Student: The target is an anti-sigma factor antagonist from Lentzea: MLVVTTAESSGVSTVLTVAGVLDTDGAERLLSRIDRLLGQGRRRLVLDLDGVEFCDSSGVSALVRGHARASAAAGGLRIAAASPQVLKVLKISGLARMFGLKSTVDKLASANTVRS

The starting binder is a nanobody, numbered sequentially along its chain: QVQLVETGGGLVQPGGSLRLSCTASGYDIEYLSMNWVRQAPGKGLEWLSGIRGLEGNTYYVDSVKGRFTISRDNAKNTLYLQMNSLQPDDTAVYFCARLVNFPGLGRTRSYWGQGTQVTVSS

Tutor: Every structure here, and every gain, loss or lack of change in binding, is computed rather than measured.

Student: The binder's Leu54, in CDR2, rests against the target's Ser9, Ser10, Ser13 and Val15. True or false: mutating leucine 54 to glutamate changes binding very little.

Tutor: True, as predicted, so the starting design remains the running best. The pose shifts, and glutamate hydrogen-bonds to the target's Ser13 and the backbone of Val12 and Ser13. These polar contacts may offset the lost packing.

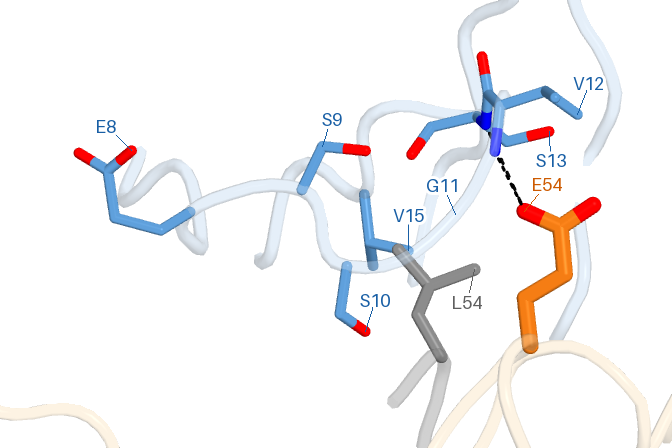
Leucine 54 to glutamate near target Ser9, Val12, Ser13 and Val15, with the old side chain gray, the new one orange and target residues blue. Dashes in these pictures mark polar contacts in a single prediction; some don't hold up in repeat predictions, and the text doesn't count them.

Student: In CDR1, Asp28 forms a salt bridge with the target's Arg78 and lies against Ala80, backbone bonded to backbone. Would mutating aspartate 28 to glycine improve our hit?

Tutor: No, it is a large predicted setback. The variant has no reliable placement on the target. Losing the charge pair while loosening the backbone probably removes an anchor.

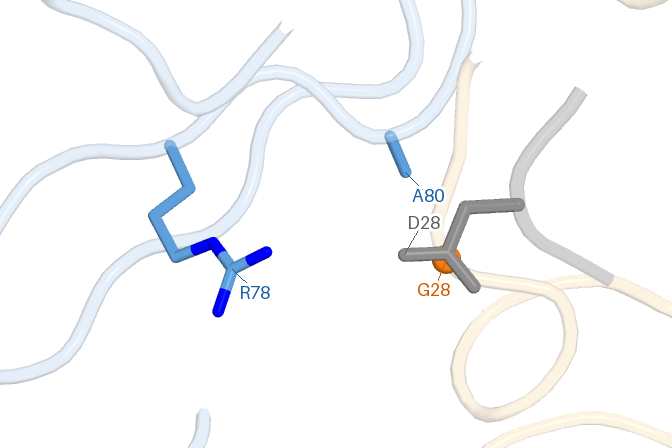
Aspartate 28 to glycine, with target Arg78 and Ala80.

Student: Leu105, in CDR3, touches the target's Val3 and Ala19. After mutating leucine 105 to tryptophan, does the binder attach better?

Tutor: No, it is expected to attach less well. Its position is too uncertain to assign contacts, though tryptophan may be too bulky for this small nonpolar patch.

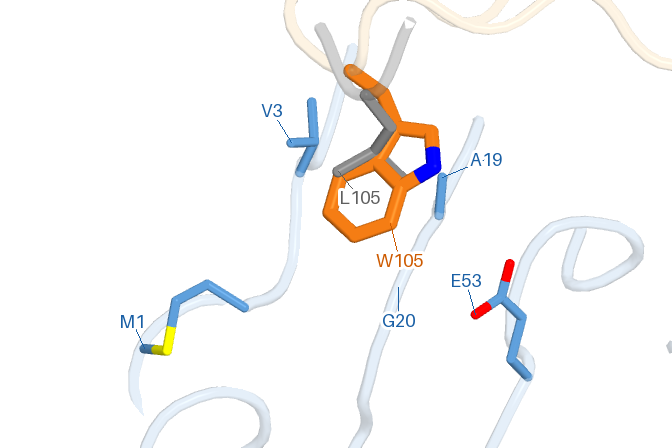
Leucine 105 to tryptophan, with target Val3 and Ala19.

Student: Gly26, in CDR1, only grazes the target's Ala80 and Thr104. How does the glycine 26 to tyrosine variant compare with the running best in affinity?

Tutor: It is predicted to outperform it by far, and becomes the running best. Tyrosine settles against the target's Leu87, Lys91, Leu101, Lys102 and Ser103, and its backbone hydrogen-bonds to that of Lys102. The binder's Ser25 and Tyr111 also gain contacts. The ring likely covers leucine surfaces and lysine carbon chains that glycine leaves exposed.

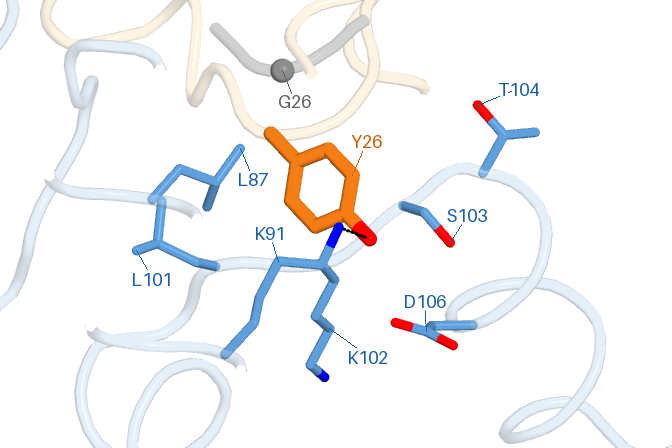
Glycine 26 to tyrosine, with target Leu87, Lys91, Leu101, Lys102 and Ser103.

Student: Tyr111, in CDR3, now leans on the target's Pro84. What does mutating tyrosine 111 to arginine do to binding?

Tutor: It strengthens predicted binding, and the mutation is kept. Arginine still touches Pro84 and also reaches the target's Asp50, adding packing, a salt bridge and a hydrogen bond to its backbone. A long, positive side chain seems well suited to this acidic spot.

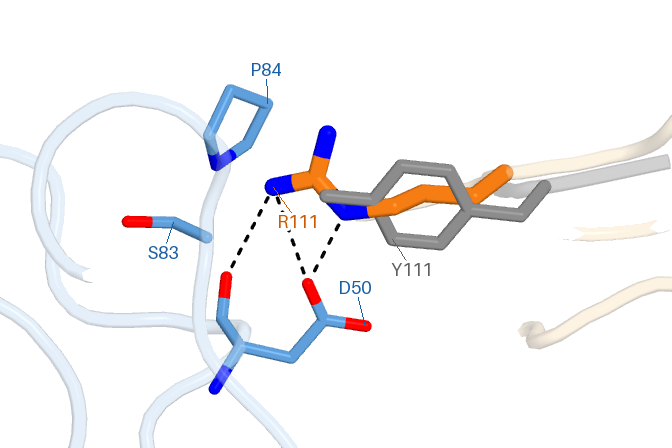
Tyrosine 111 to arginine, with target Asp50 and Pro84.

Student: The binder's Tyr26 holds its patch around target Leu87 and Leu101, and now hydrogen-bonds to Lys91 too. True or false: mutating tyrosine 26 to glycine changes binding very little.

Tutor: False; computed binding deteriorates sharply, so tyrosine stays. Glycine merely brushes the target's Ala80, Ala81 and Thr104, and the binder's Ser25 loses its packing against target Ser103. This supports the idea that the ring is an anchor.

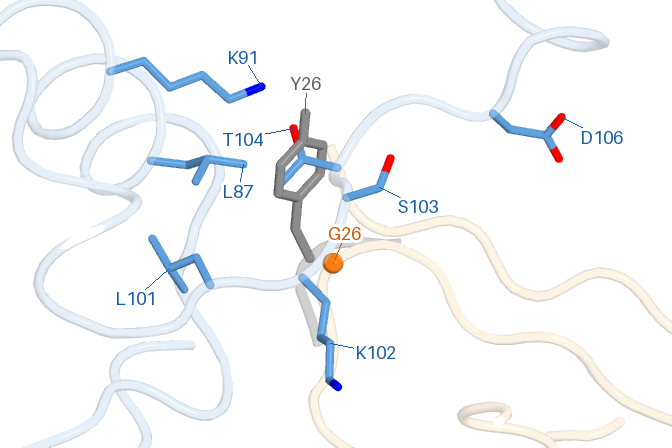
Tyrosine 26 to glycine, with target Leu87, Lys91, Leu101 and Thr104.

Student: Glu55, in CDR2, touches and hydrogen-bonds to the target's Ser10. Would swapping the running best for the glutamate 55 to serine variant improve our hit?

Tutor: No, the predicted change is lateral, and it is not kept. Serine makes a backbone hydrogen bond to the target's Glu8 instead, and the binder's Arg52 and Leu54 gain contacts while its Tyr27 loses one. The trade appears roughly even.

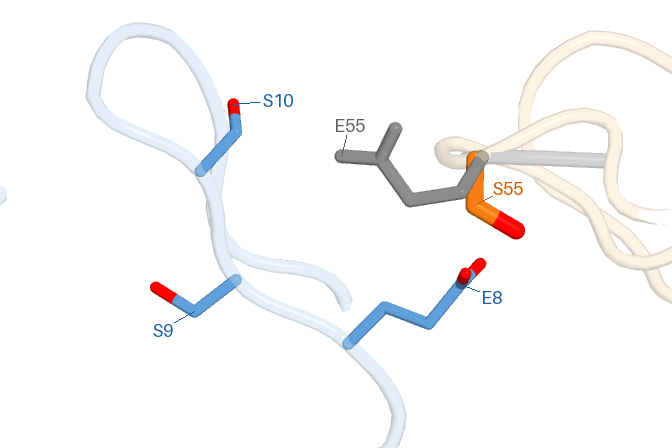
Glutamate 55 to serine, with target Glu8, Ser9 and Ser10.

Student: Tyr31, in CDR1, lies over the target's Val15, Val46 and Ala80. After mutating tyrosine 31 to isoleucine, does the binder attach better?

Tutor: No, it is predicted to attach far less well. Isoleucine touches the same residues plus Arg78, while the binder's Tyr26 and Tyr27 each lose a contact. That hardly explains so large a drop; perhaps a flat ring fits here better than a branched chain.

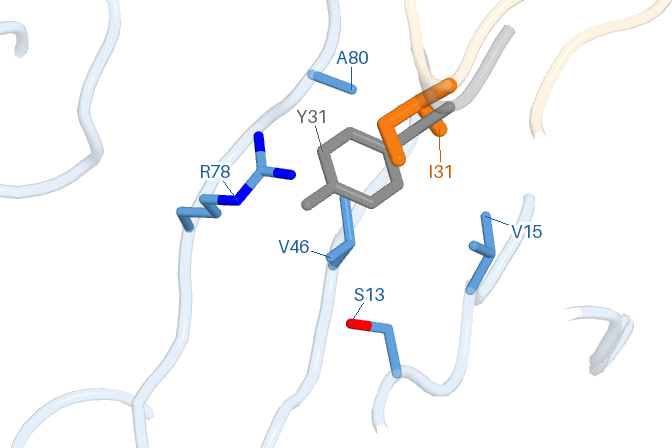
Tyrosine 31 to isoleucine, with target Val15, Val46, Arg78 and Ala80.

Student: In the running best, Leu54 meets the target's Glu8, Ser9 and Val15. How does the leucine 54 to glutamine variant compare in affinity?

Tutor: Its computed affinity matches the running best closely, and leucine stays. Glutamine hydrogen-bonds to the target's Ser9 and the backbone of Ser13, and rests against Ser13. Like glutamate, it seems long enough to replace nonpolar contact with hydrogen bonds.

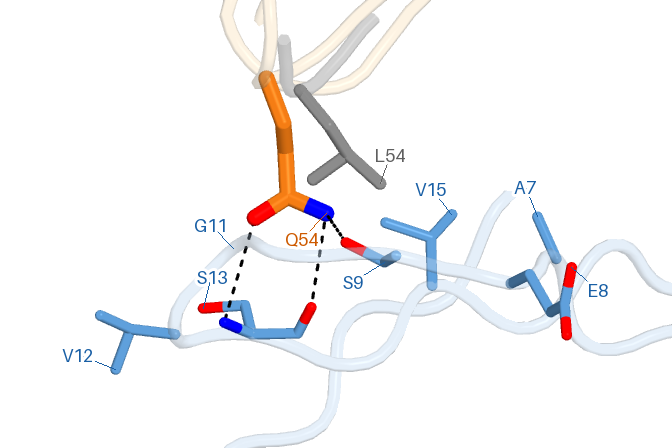
Leucine 54 to glutamine, with target Glu8, Ser9, Ser13 and Val15.

Student: Starting from those same leucine contacts, what does mutating leucine 54 to aspartate do to binding?

Tutor: It weakens modelled binding. Aspartate only skims the target's Ser10 and Gly11. Charge alone is an unlikely cause, since glutamate is tolerated in the starting design. More probably, aspartate offers neither leucine's nonpolar surface nor the reach of the longer polar side chains.

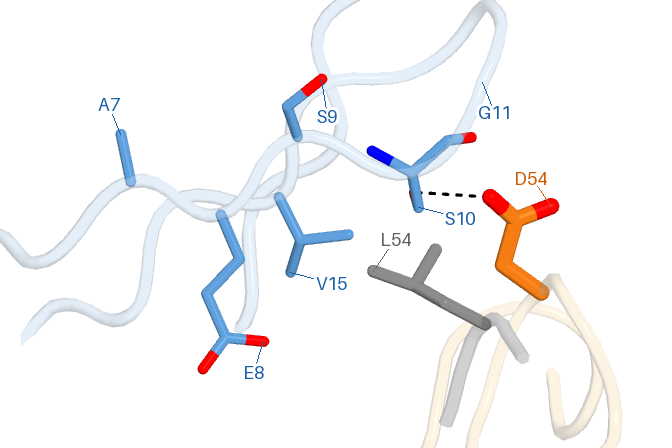
Leucine 54 to aspartate, with target Glu8, Ser10, Gly11 and Val15.

Student: Phe102, in CDR3, sits on the target's Ala19 and Gly51. True or false: mutating phenylalanine 102 to tyrosine changes binding very little.

Tutor: False; predicted binding improves, making this the running best. Tyrosine keeps both contacts, adds the target's Thr17 and hydrogen-bonds to the backbone of Gly51. In CDR2, Arg52 and Leu54 also gain contacts. The hydroxyl probably supplies a polar attachment without sacrificing the ring's packing.

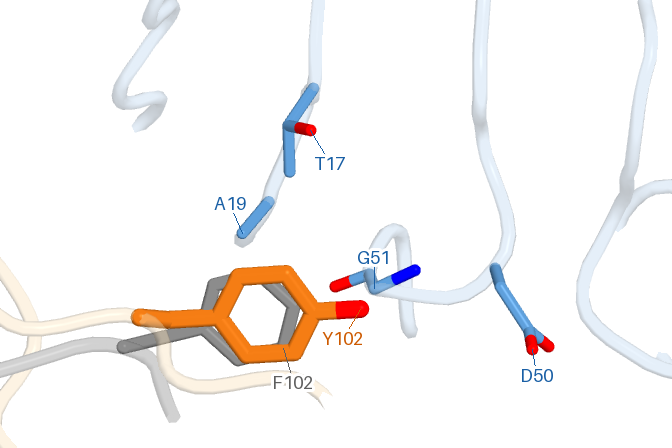
Phenylalanine 102 to tyrosine, with target Thr17, Ala19 and Gly51.

Student: The binder's Arg111 touches the target's Pro84 and Asp50, forming a salt bridge with the latter. Would mutating arginine 111 to tyrosine improve our hit now?

Tutor: No, it is a predicted setback, so arginine stays. Tyrosine touches Asp50 but loses Pro84 and cannot form the salt bridge, which again suggests that positive charge helps here.

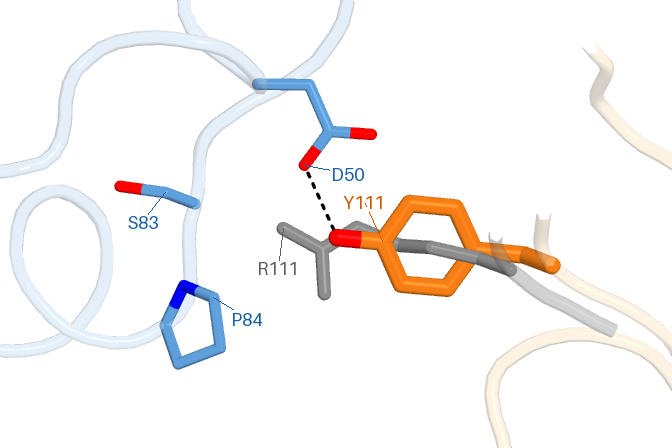
Arginine 111 to tyrosine, with target Asp50 and Pro84.

Student: The binder's Arg52 lies against the target's Glu8 in a salt bridge and hydrogen-bonds to the backbone of Ala7. After mutating arginine 52 to serine, does the binder attach better?

Tutor: No, it is expected to attach far less well. The binder adopts a different pose, with serine scarcely reaching the target's Lys102 and Val105. Arginine's length and charge may help hold CDR2 in place.

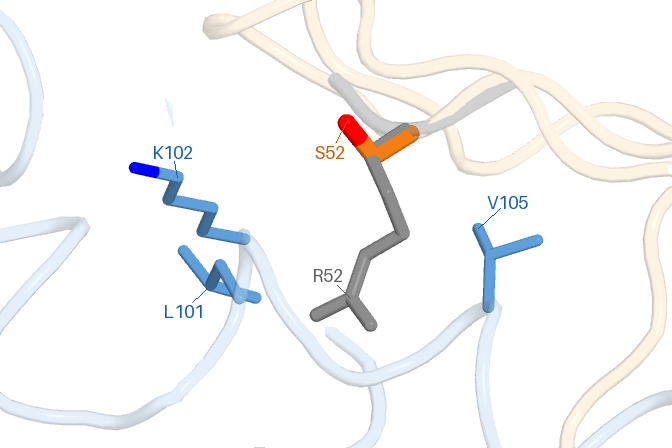
Arginine 52 to serine, with the old binder laid onto the new pose near target Leu101, Lys102 and Val105.

Student: Next door, Gly53 has only a faint contact with the target's Glu8. How does the glycine 53 to asparagine variant compare with the running best in affinity?

Tutor: It falls far short in the prediction. The pose shifts, asparagine just grazes the target's Leu87, and the binder's Arg52 and Leu54 lose their packing against target Glu8. The loop may need glycine's small size or backbone freedom to position its neighbours.

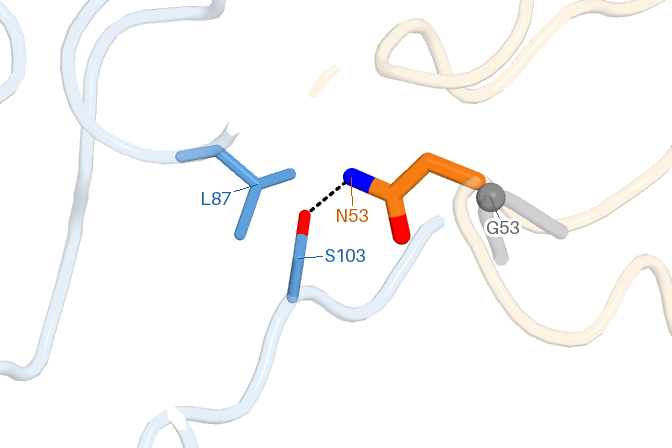
Glycine 53 to asparagine, with the old binder laid onto the new pose near target Leu87 and Ser103.

Student: The binder's Leu54 now contacts the target's Glu8, Ser9, Ser13 and Val15. What does mutating leucine 54 to valine do to binding?

Tutor: It weakens predicted binding. Valine touches only the target's Ser10, and the binder's Arg52 loses contacts with target Ala7 and Glu8. Being nonpolar is apparently not enough, and valine probably lacks the reach.

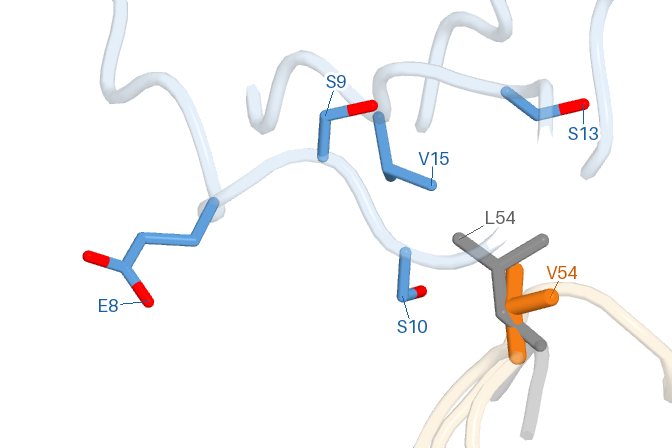
Leucine 54 to valine, with target Glu8, Ser9, Ser10, Ser13 and Val15.

Student: The binder's Tyr102 covers the target's Thr17, Ala19 and Gly51, bonding to that glycine's backbone. True or false: mutating tyrosine 102 to lysine changes binding very little.

Tutor: False; computed binding deteriorates. Lysine finds no lasting partner and CDR2 loses contacts, although the binder's Arg109 gains a salt bridge with target Glu53. A flexible, charged chain seems a poor substitute for a ring on this uncharged patch.

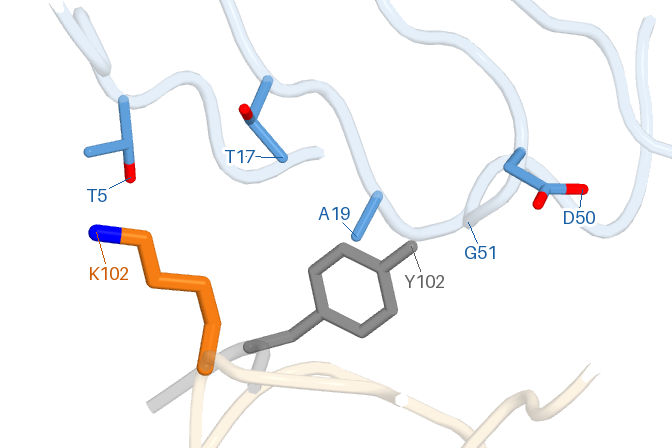
Tyrosine 102 to lysine, with target Thr17, Ala19 and Gly51.

Student: The binder's Tyr31 still rests on target Val15, Val46 and Ala80. Would swapping the running best for the tyrosine 31 to leucine variant improve our hit?

Tutor: No, it is a large predicted setback. Leucine keeps Val46 and Ala80 but misses Val15, and contacts around CDR1 rearrange. As with isoleucine, a smaller aliphatic side chain seems unable to stand in for the ring.

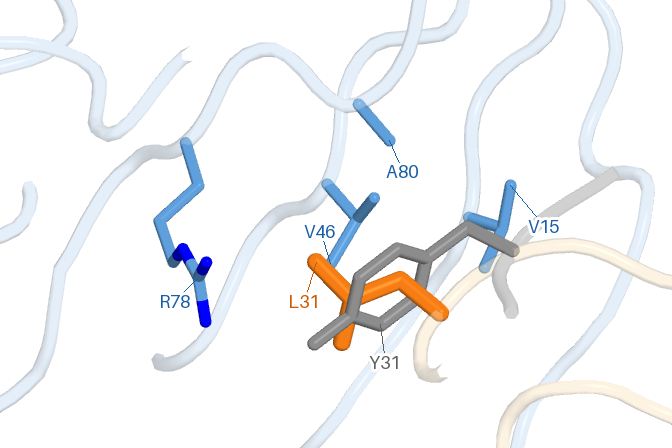
Tyrosine 31 to leucine, with target Val15, Val46 and Ala80.

Student: Take the binder's Tyr102 again, on target Thr17, Ala19 and Gly51. After mutating tyrosine 102 to arginine, does the binder attach better?

Tutor: No, it is modelled as attaching less well. Like lysine, arginine makes no stable contact, and the same CDR2 contacts disappear. The patch appears to prefer an aromatic ring to a positive charge.

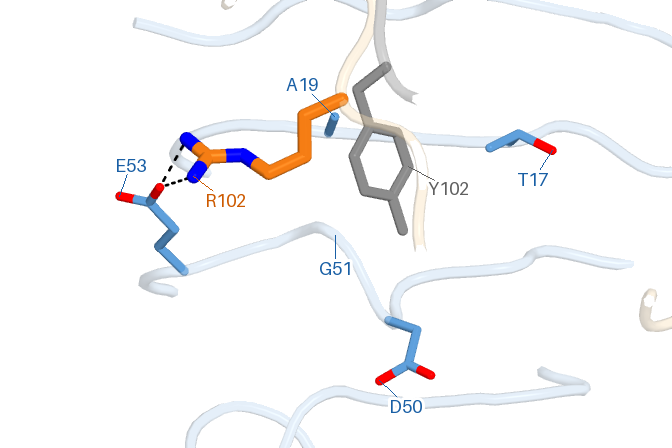
Tyrosine 102 to arginine, with target Thr17, Ala19, Gly51 and Glu53.

Student: And with the binder's Tyr31 on target Val15, Val46 and Ala80, how does the tyrosine 31 to arginine variant compare with the running best in affinity?

Tutor: Its predicted affinity falls far short. Arginine touches the target's Val46 and Arg78 but loses Val15 and Ala80, and CDR2 sheds contacts too. Repulsion from Arg78 probably compounds the loss of the ring.

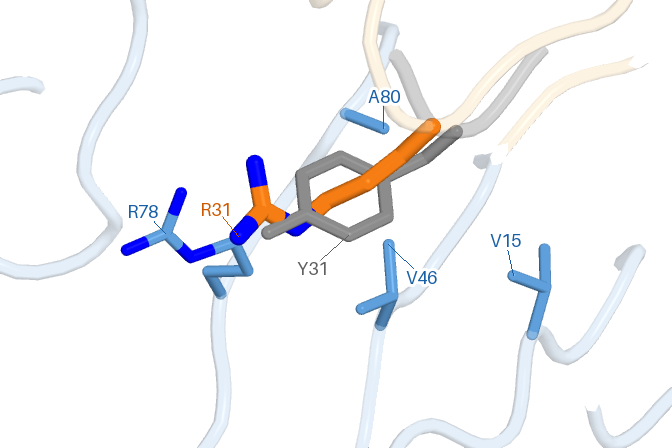
Tyrosine 31 to arginine, with target Val15, Val46, Arg78 and Ala80.

Student: Which design comes out best overall?

Tutor: The one combining glycine 26 to tyrosine, tyrosine 111 to arginine and phenylalanine 102 to tyrosine. It is predicted to bind far better than the starting design, with a confidently modelled interface. Its sequence is: QVQLVETGGGLVQPGGSLRLSCTASYYDIEYLSMNWVRQAPGKGLEWLSGIRGLEGNTYYVDSVKGRFTISRDNAKNTLYLQMNSLQPDDTAVYFCARLVNYPGLGRTRSRWGQGTQVTVSS

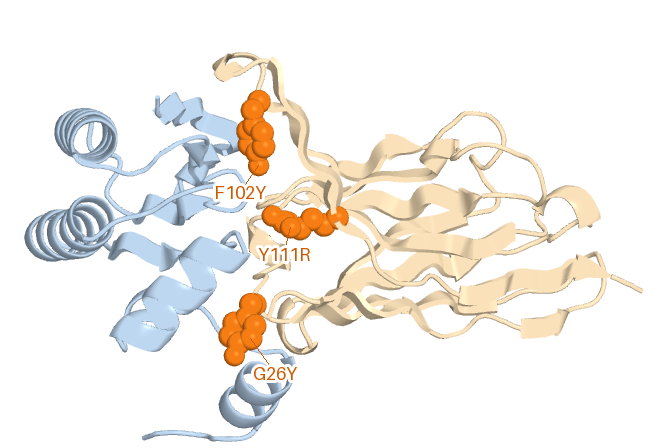
The final complex, with the target pale blue, the binder pale orange and side chains that differ from the start as orange spheres.

Student: So what does this target want from a binder?

Tutor: The predictions favor tyrosine at three binder positions: 26, against the target's Leu87, Lys91 and Leu101; 31, over Val15, Val46 and Ala80; and 102, where it covers Ala19 and bonds to the backbone of Gly51.

They also favor complementary charges, with the binder's Asp28 facing target Arg78 and Lys107, Arg52 facing target Glu8, and Arg111 facing target Asp50. The binder's Arg98 pairs with target Asp48 and Asp50, and its Arg107 with target Glu53, though no variant tests either. Elsewhere in the binder, they favor glycine at 53, leucine over tryptophan at 105, and leucine or a longer polar side chain at 54, while 55 accepts glutamate or serine.

The changes they disfavor are glycine at 26 or 28, isoleucine, leucine or arginine at 31, serine at 52, asparagine at 53, aspartate or valine at 54, a positive charge at 102, and a return to tyrosine at 111.